The target was ribosomal RNA large subunit methyltransferase H from Caldicellulosiruptor saccharolyticus.

Target sequence: MIKVICVGTIKERYFKEAAEEYKKRLSRWTKIEEIEIKEEDENKYRNVEMLLKKEAEKILKHIKEGQYVVVFDINGTQLSSEEFAELLDRKVSKGEEIVFVIGGSNGLADAIKKRANLLISFSKLTFPHQLFRILVYEQIYRGFTIIKGIKYHK

Starting nanobody (VHH), numbered sequentially along the chain: QVQLVESGGGLVQPGGSLRLSCAASGFTLSGYYNTWVRQAPGKGPEWIAVILYAGLIVRTDSTKGRFTISRDNAKNTLYLQMTSLKPEDTALYYCAKFDLLPPAADYRGPGTQVTVSS

The predicted pose of the binder on its target:
Amino acid sequence: MIKVICVGTIKERYFKEAAEEYKKRLSRWTKIEEIEIKEEDENKYRNVEMLLKKEAEKILKHIKEGQYVVVFDINGTQLSSEEFAELLDRKVSKGEEIVFVIGGSNGLADAIKKRANLLISFSKLTFPHQLFRILVYEQIYRGFTIIKGIKYHK
Amino acid sequence: QVQLVESGGGLVQPGGSLRLSCAASGFTLSGYYNTWVRQAPGKGPEWIAVILYAGLIVRTDSTKGRFTISRDNAKNTLYLQMTSLKPEDTALYYCAKFDLLPPAADYRGPGTQVTVSS
Repeated sequence: MIKVICVGTIKERYFKEAAEEYKKRLSRWTKIEEIEIKEEDENKYRNVEMLLKKEAEKILKHIKEGQYVVVFDINGTQLSSEEFAELLDRKVSKGEEIVFVIGGSNGLADAIKKRANLLISFSKLTFPHQLFRILVYEQIYRGFTIIKGIKYHK
Repeated sequence: QVQLVESGGGLVQPGGSLRLSCAASGFTLSGYYNTWVRQAPGKGPEWIAVILYAGLIVRTDSTKGRFTISRDNAKNTLYLQMTSLKPEDTALYYCAKFDLLPPAADYRGPGTQVTVSS
């Protein structure tokens, strides 16, 4: 089972359609659950650290002890798509739960990074936050196509 | 040896149309994500659109549907069709290829200037 915890709501139509398309495709191979955490209002907090701490409290409520938590962080471990697929295969084929956490526009608190079992580095290209979520879904989808031996390059 | 070379920019009047091309060599575009980004003077980069592996297209709402990304696999070329151009579209437009993983596969072209002015 795959759980995706996202901070923020997709508001733009094209991003919503893409997210739903990938969740639909993934549901053929695995149980997938998406949890949206409301992004905290910057105007209510003295600094970003306090805002992120509040978001982290909400995120952690959806994470159980023993779940394998993956976070995307620019300073994380560099994995190939094949290595990422192997991670998915190991966790899903054993009936284990894997949790992906995607921060909001302000990023993620250190507490979430410390909870993570794996930090994965990712492309440094500038993305709107909503696009990053779509790319994570597609990377998971690509992982399953590699596991199943399906050619995806079309 | 990887190259992306943009072309098709230039001066155009408000309301006009322009088609940007991004010719790729040294790799196959369809093996990666392909995107267009623009950067106006004194501003940060602004993402416009992407073609994902499955061919799904995602684009920014900020251009209000005026810009269309496409790819010709036989020519290994990415396109951006721009219509109803406005002065605020004036920017350097560049294409890029990337994967989310691994991050080291990213590459962008030098860009082509688009200037929308009377």

All structures and binding effects described here were predicted by computation, and none was measured.

The first design combined V50→W and L52→R in the binder's CDR2 with L100→V in CDR3, and computed binding fell sharply. In the starting binder, V50 grazed target L131, L52 lay against target Y22 and E138, and L100 sat among target F122, F132, L135 and V136. The variant could not be placed reliably on the target. Added bulk, a new charge or a shorter hydrophobic side chain could each have been responsible. The starting binder remained the parent.

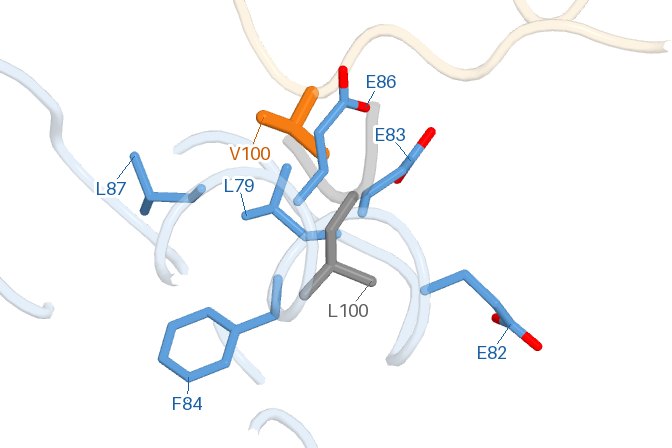
L100→V with the old binder laid onto the new pose, showing the old side chain in gray, the new one in orange and target L79, F84 and L87 in blue. The close-ups each come from a single predicted structure, whose polar contacts are dashed; the text goes by what most predictions agree on, which may be fewer bonds.

G55→D in CDR2 had a positive predicted effect. Neither glycine nor aspartate kept a contact with the target, so direct interactions did not explain it. Elsewhere, binder Y33 gained a hydrogen bond to target R142 and binder D106 gained one to the backbone of target K124, while CDR2 lost backbone bonds to target E138. The aspartate may have altered how the loop sat. This design became the parent.

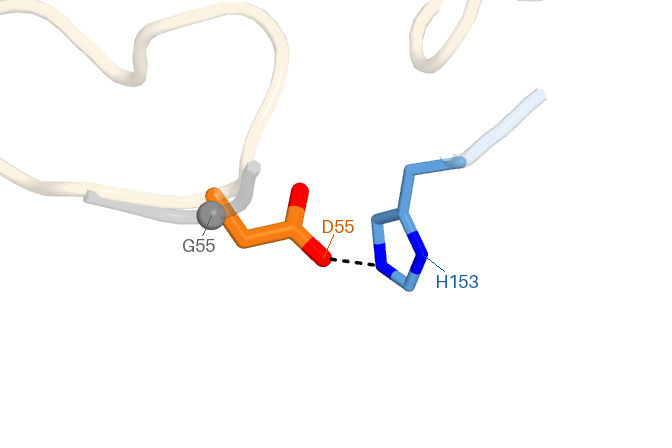
G55→D, shown with target H153.

With Y33→I in CDR1, computed binding went down. The tyrosine had rested on target L135 and E138 and hydrogen-bonded to E138 and R142. Isoleucine, shorter and without a hydroxyl, kept only the packing against E138, which probably accounted for the loss on this parent. The change was set aside.

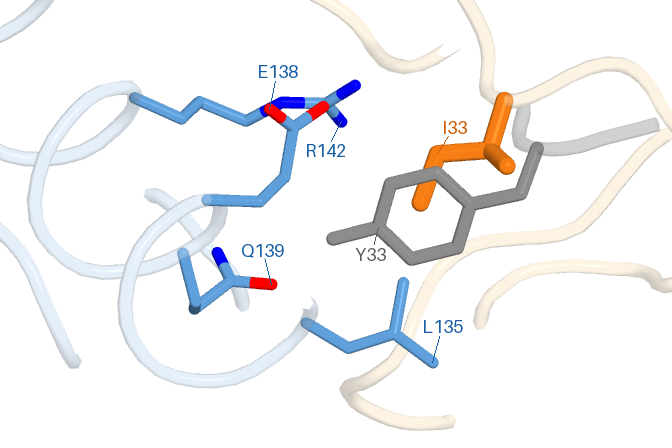
Y33→I beside target L135, E138, Q139 and R142.

The next design joined Y33→I with Y53→R in CDR2 and P102→D in CDR3, and computed binding went up. Binder Y53 had packed against target E138, R142 and Y152. Arginine gave up Y152 but added a salt bridge and a backbone hydrogen bond to target E138 and a hydrogen bond to target Q139, despite lying near the like charge of R142. Binder D102 hydrogen-bonded to target Q78, where proline had only brushed target L79, and binder I33 made little contact. Since Y33→I alone had been unfavorable, the gain plausibly involved one or both of its companions. All three changes were carried forward.

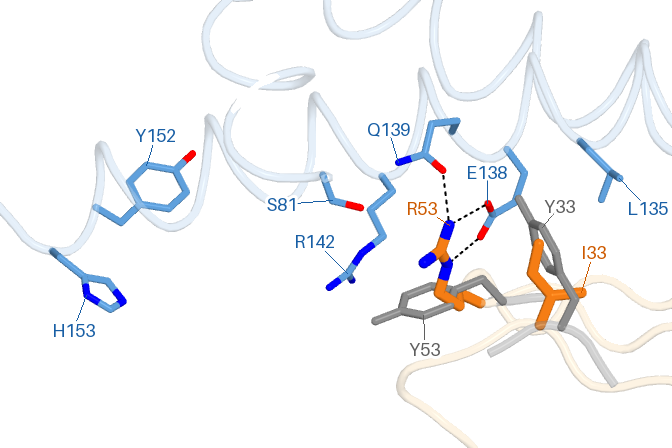
Y53→R and Y33→I with target L135, E138, Q139, R142 and Y152.

The predicted effect of V58→I in CDR2 was slightly negative. Valine had contacted target F15, and isoleucine reached target Y14 and A18 as well. However, binder R53, L56 and R59 lost their packing against target R142, E21 and Y14, respectively. The extra methyl group may have displaced its neighbors, and the parent kept valine.

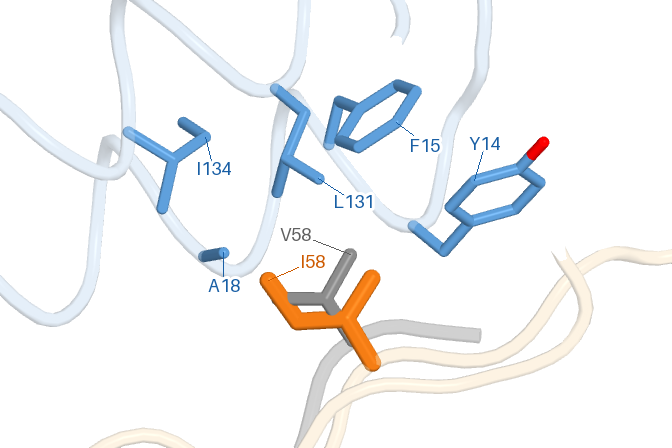
V58→I near target Y14, F15 and A18.

L56→I in CDR2 left computed binding about level. Leucine had lain across E21 and Y22 on a target helix, whereas isoleucine touched only Y22. Binder R53 lost hydrogen bonds, while binder T28 and S30 came against target K154, perhaps in compensation. The parent was retained.

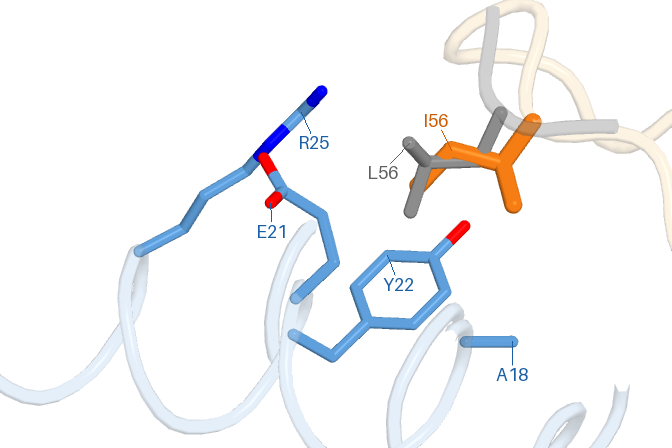
L56→I alongside target A18, E21, Y22 and R25.

R53→K made little difference to predicted binding. Lysine preserved the packing and the backbone hydrogen bond with target E138, but lacked arginine's salt bridge to it and the bond to target Q139. Those side-chain bonds therefore seemed dispensable, with either long, positive residue acceptable beside the glutamate. Arginine stayed.

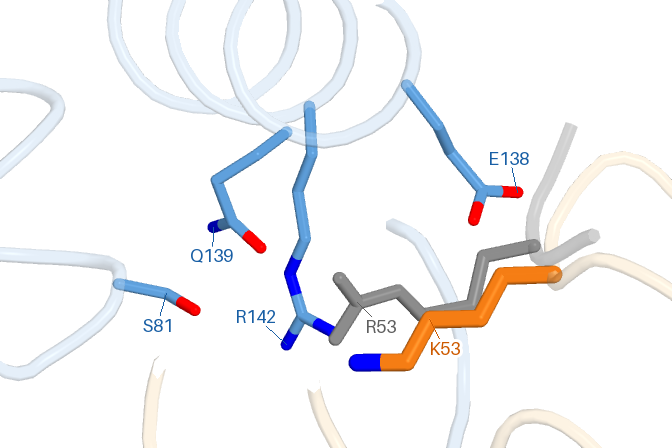
R53→K with target S81, E138, Q139 and R142.

L52→K was tried together with P103→Y and D106→I in CDR3, and the predicted effect was strongly negative. In the parent, L52 contacted target Y22 and E138, P103 lay along target F122, S123 and K124, and D106 hydrogen-bonded to target S123. No dependable pose emerged for the variant, and it was dropped. As in the first design, a positive charge had replaced L52, which cast suspicion on that substitution without isolating it.

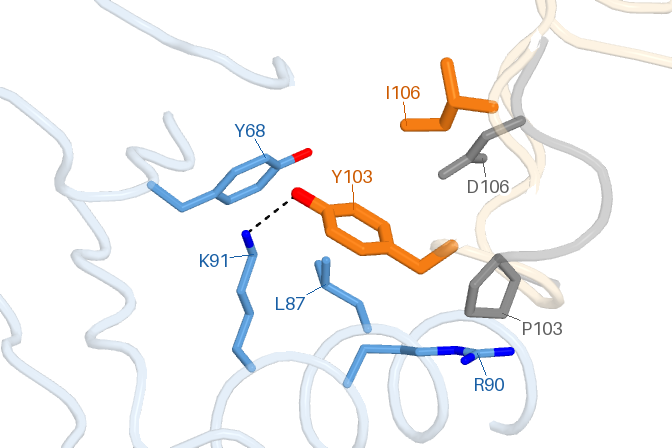
P103→Y and D106→I with the old binder laid onto the new pose, shown with target Y68, L87, R90 and K91.

After F98→Y in CDR3, computed binding was essentially unchanged. Phenylalanine had packed against target L125, F127 and L135. Tyrosine kept the first two, lost L135 and hydrogen-bonded to the backbone of target S123. Binder R53 meanwhile lost its salt bridge to target E138, so gains and losses may have cancelled. The change was not adopted.

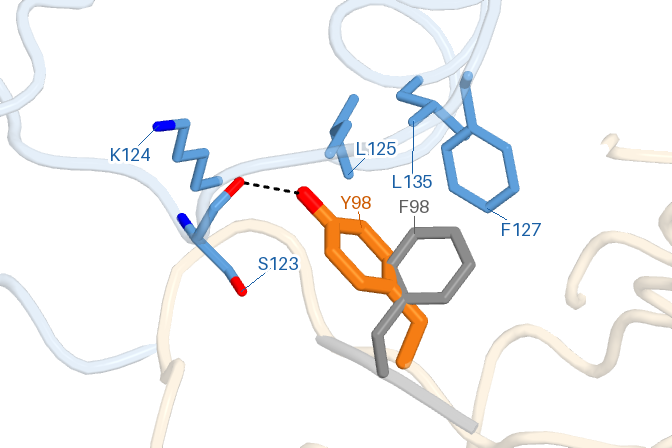
F98→Y among target S123, L125, F127 and L135.

Computed binding went down with L52→F. Leucine had rested on target Y22 and E138, while the ring left Y22 and lay against target I134, L135 and E138. The adjacent binder R53 lost its backbone bond to E138 and its bond to target Q139. A rigid ring apparently fitted this part of CDR2 less well than leucine, which was kept.

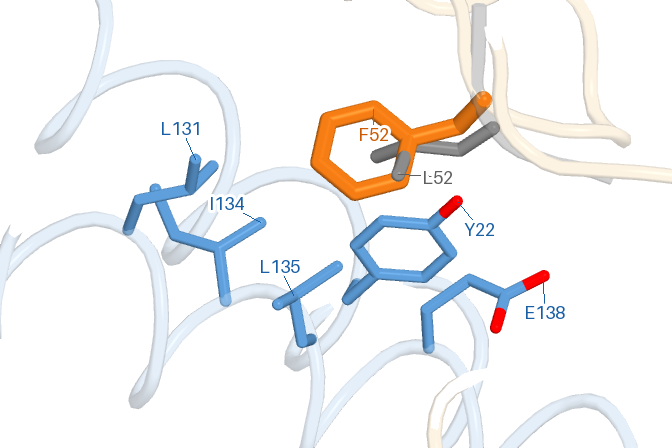
L52→F with target Y22, I134, L135 and E138.

When L52→F was combined with A54→S and L56→I, the predicted effect was neutral. Binder F52 made the same contacts as it had alone. Binder A54 had touched only target Y141, but serine also reached target Y22 and Y152, hydrogen-bonding to Y22 and, through its backbone, to target R25. Binder I56 spread over target A18, E21, Y22 and R25. Together, the two seemed to make up for the phenylalanine by engaging the helix it had left. The parent stood.

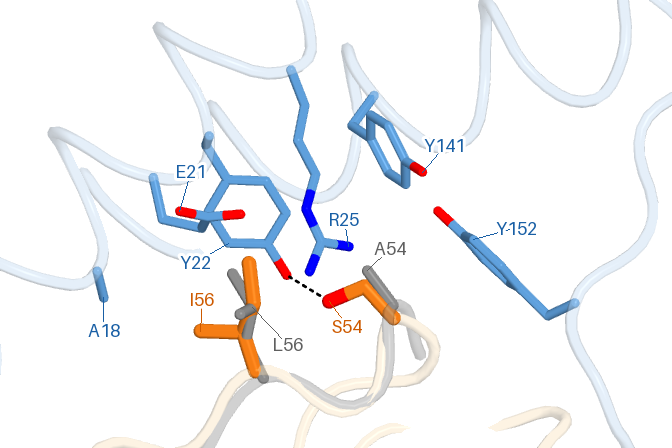
A54→S and L56→I near target A18, E21, Y22, R25 and Y141.

The reversal I33→Y left computed binding much as it was. Isoleucine had only skimmed target L135 and E138, whereas tyrosine packed against both and hydrogen-bonded to E138. Binder R53, however, lost its salt bridge and backbone bond to that glutamate. The two residues may have competed for E138, which would explain why tyrosine had mattered on the earlier parent that lacked R53. Isoleucine remained.

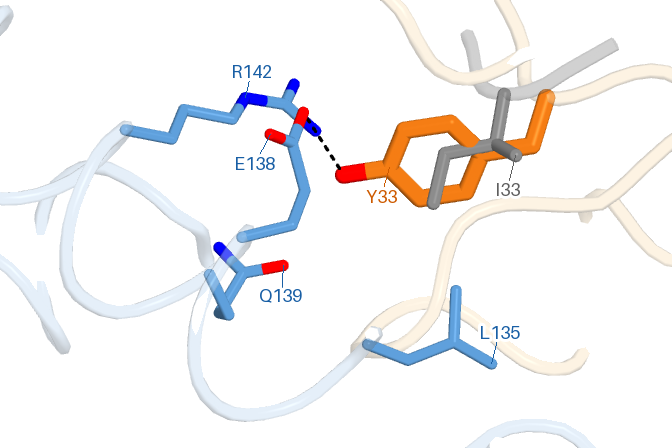
I33→Y beside target L135, E138, Q139 and R142.

A design carrying A54→S, L56→I and P103→S roughly matched the parent in predicted binding. Binder S54 again hydrogen-bonded to target Y22, and binder I56 again covered the target helix from A18 to R25. Binder S103 made only faint contact with target F122, S123 and K124, where proline had packed. Either the proline contributed little or the CDR2 changes masked its loss. None of the three was kept.

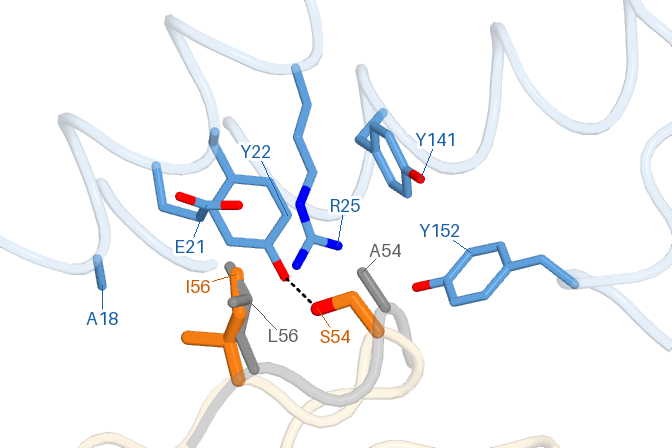
A54→S and L56→I with target A18, E21, Y22, R25 and Y152.

Pairing A54→S and L56→I with D102→G produced no clear shift in computed binding. The CDR2 pair settled around target Y22 much as before. Glycine gave up the aspartate's hydrogen bond to target Q78, while binder L100 and L101 both reached target F72, possibly because the loop was more flexible. The bond to Q78 did not appear essential, and the parent was unchanged.

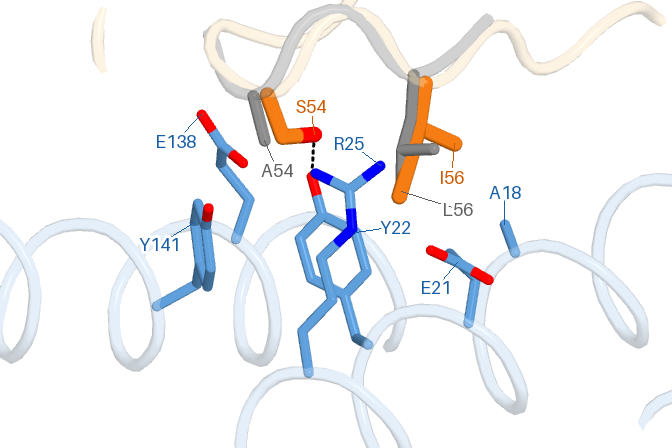
L56→I and A54→S alongside target A18, E21, Y22, R25 and Y141.

F98→W, L100→M and D106→I were made together in CDR3, and computed binding rose. Tryptophan kept phenylalanine's contacts with target L125, F127 and L135, added target S123 and hydrogen-bonded to the backbone of target K124. Its indole offered both a broad nonpolar face and a donor for that loop. Methionine retained leucine's contacts with target F122, F132, L135 and V136 and the backbone pairing with S123, and its longer, flexible chain also reached target F72. Binder I106 lost the aspartate's hydrogen bond to S123 and made little contact, while binder T35 and V50 closed onto target F127. Fuller packing of this hydrophobic surface was a likely cause, though no single change could be credited. This design became the parent.

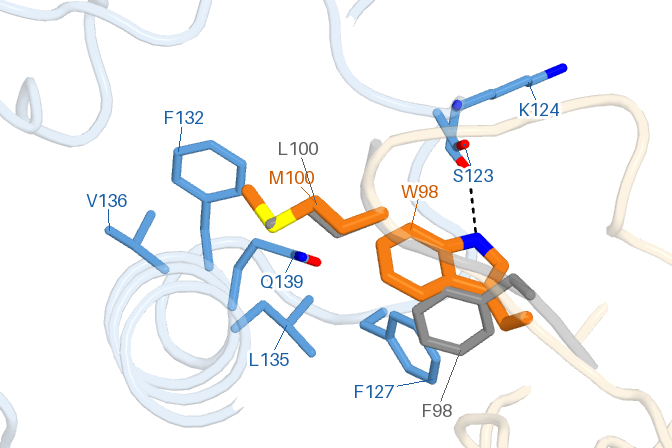
L100→M and F98→W among target S123, K124, F127, F132, L135 and V136.

W98→F and M100→L, together with A105→S in CDR3, had a negative predicted effect. Phenylalanine could not bond to the backbone of target K124, leucine no longer reached target F72, and binder V50 came away from target F127. Binder S105 merely grazed target S123, where alanine had made no lasting contact. The two reversals were thus the likelier cause, and the parent was kept.

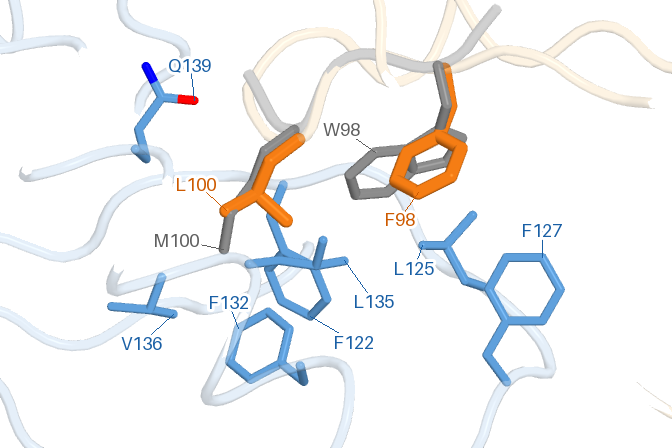
M100→L and W98→F with target F122, L125, F127, F132 and L135.

With A54→N, W98→G and L101→Q, computed binding dropped steeply. In the parent, A54 sat against target Y22 and Y141, W98 covered the target loop around L125 and F127, and L101 lay on target F84 and Q139. The variant's placement was too uncertain to give new contacts. Removing the indole and making position 101 polar probably stripped away much of CDR3's hydrophobic surface, although the asparagine could also have contributed. The design was discarded.

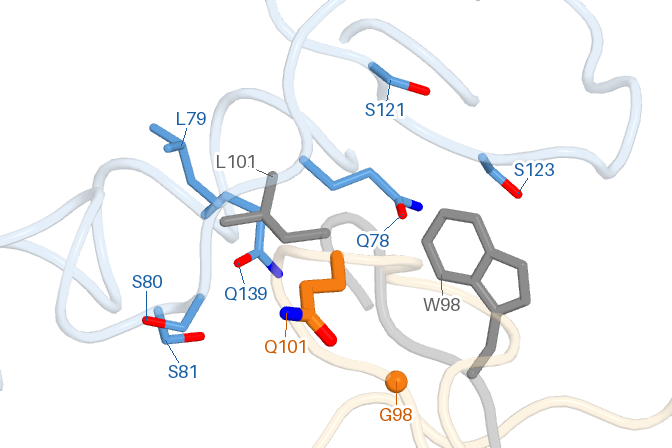
L101→Q and W98→G shown with target Q78, S81, S121, S123 and Q139.

G31→D in CDR1, combined with W98→F and M100→L, lowered computed binding. Glycine had lightly touched target R142 and K154, and aspartate formed no stable interaction with either despite its opposite charge. The bond to target K124 and the contact with target F72 vanished again, and binder positions 35, 47, 50 and 98 all lost their packing on target F127. This second decline with the same reversals supported a role for W98, M100 or both. The parent was retained.

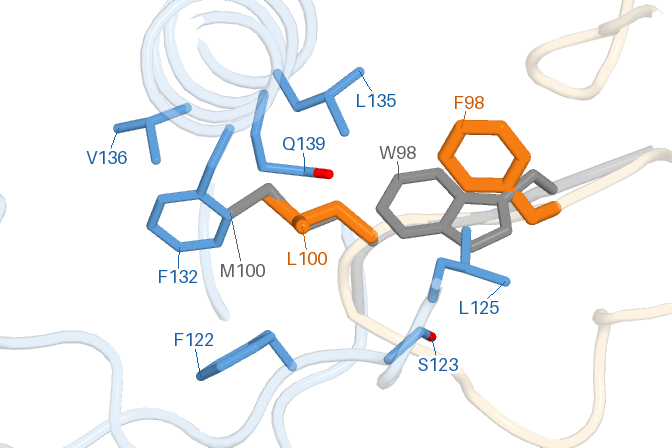
M100→L and W98→F near target F122, S123, L125, F132 and L135.

The best design overall carried Y33→I, Y53→R, G55→D, F98→W, L100→M, P102→D and D106→I. Its predicted binding was far better than that of the starting nanobody, and its interface was modelled with confidence.

Final sequence: QVQLVESGGGLVQPGGSLRLSCAASGFTLSGYINTWVRQAPGKGPEWIAVILRADLIVRTDSTKGRFTISRDNAKNTLYLQMTSLKPEDTALYYCAKWDMLDPAAIYRGPGTQVTVSS

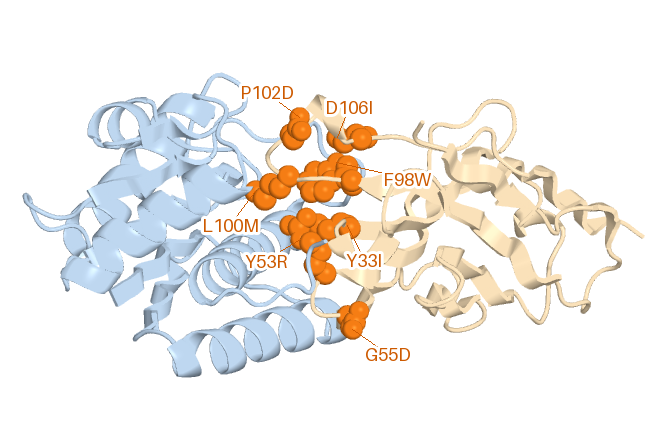
The whole final complex, with the target in pale blue, the binder in pale orange and side chains that differ from the start as orange spheres.

The predictions favored a binder with large hydrophobic side chains in CDR3. As a pair, W98 against target L125, F127 and L135 and M100 among target F72, F122, F132 and V136 were preferred to phenylalanine and leucine. The backbone of position 100 paired with target S123, and binder L101 covered target F84. Binder T35, W47, V50 and V58 extended the packing across target F15, F127, P128 and L131.

In CDR2, the predictions favored leucine at 52 against target Y22 and E138, a long positive side chain at 53 beside E138, a small residue at 54, aspartate over glycine at 55, and leucine or isoleucine at 56. With R53 present, position 33 accepted isoleucine or tyrosine, and positions 102 and 103 tolerated smaller residues in the combinations tried. The changes to avoid were phenylalanine at 52 on its own and, mildly, isoleucine at 58. The largest predicted losses came from combined changes that included a positive charge at 52, or glycine at 98 with a polar residue at 101.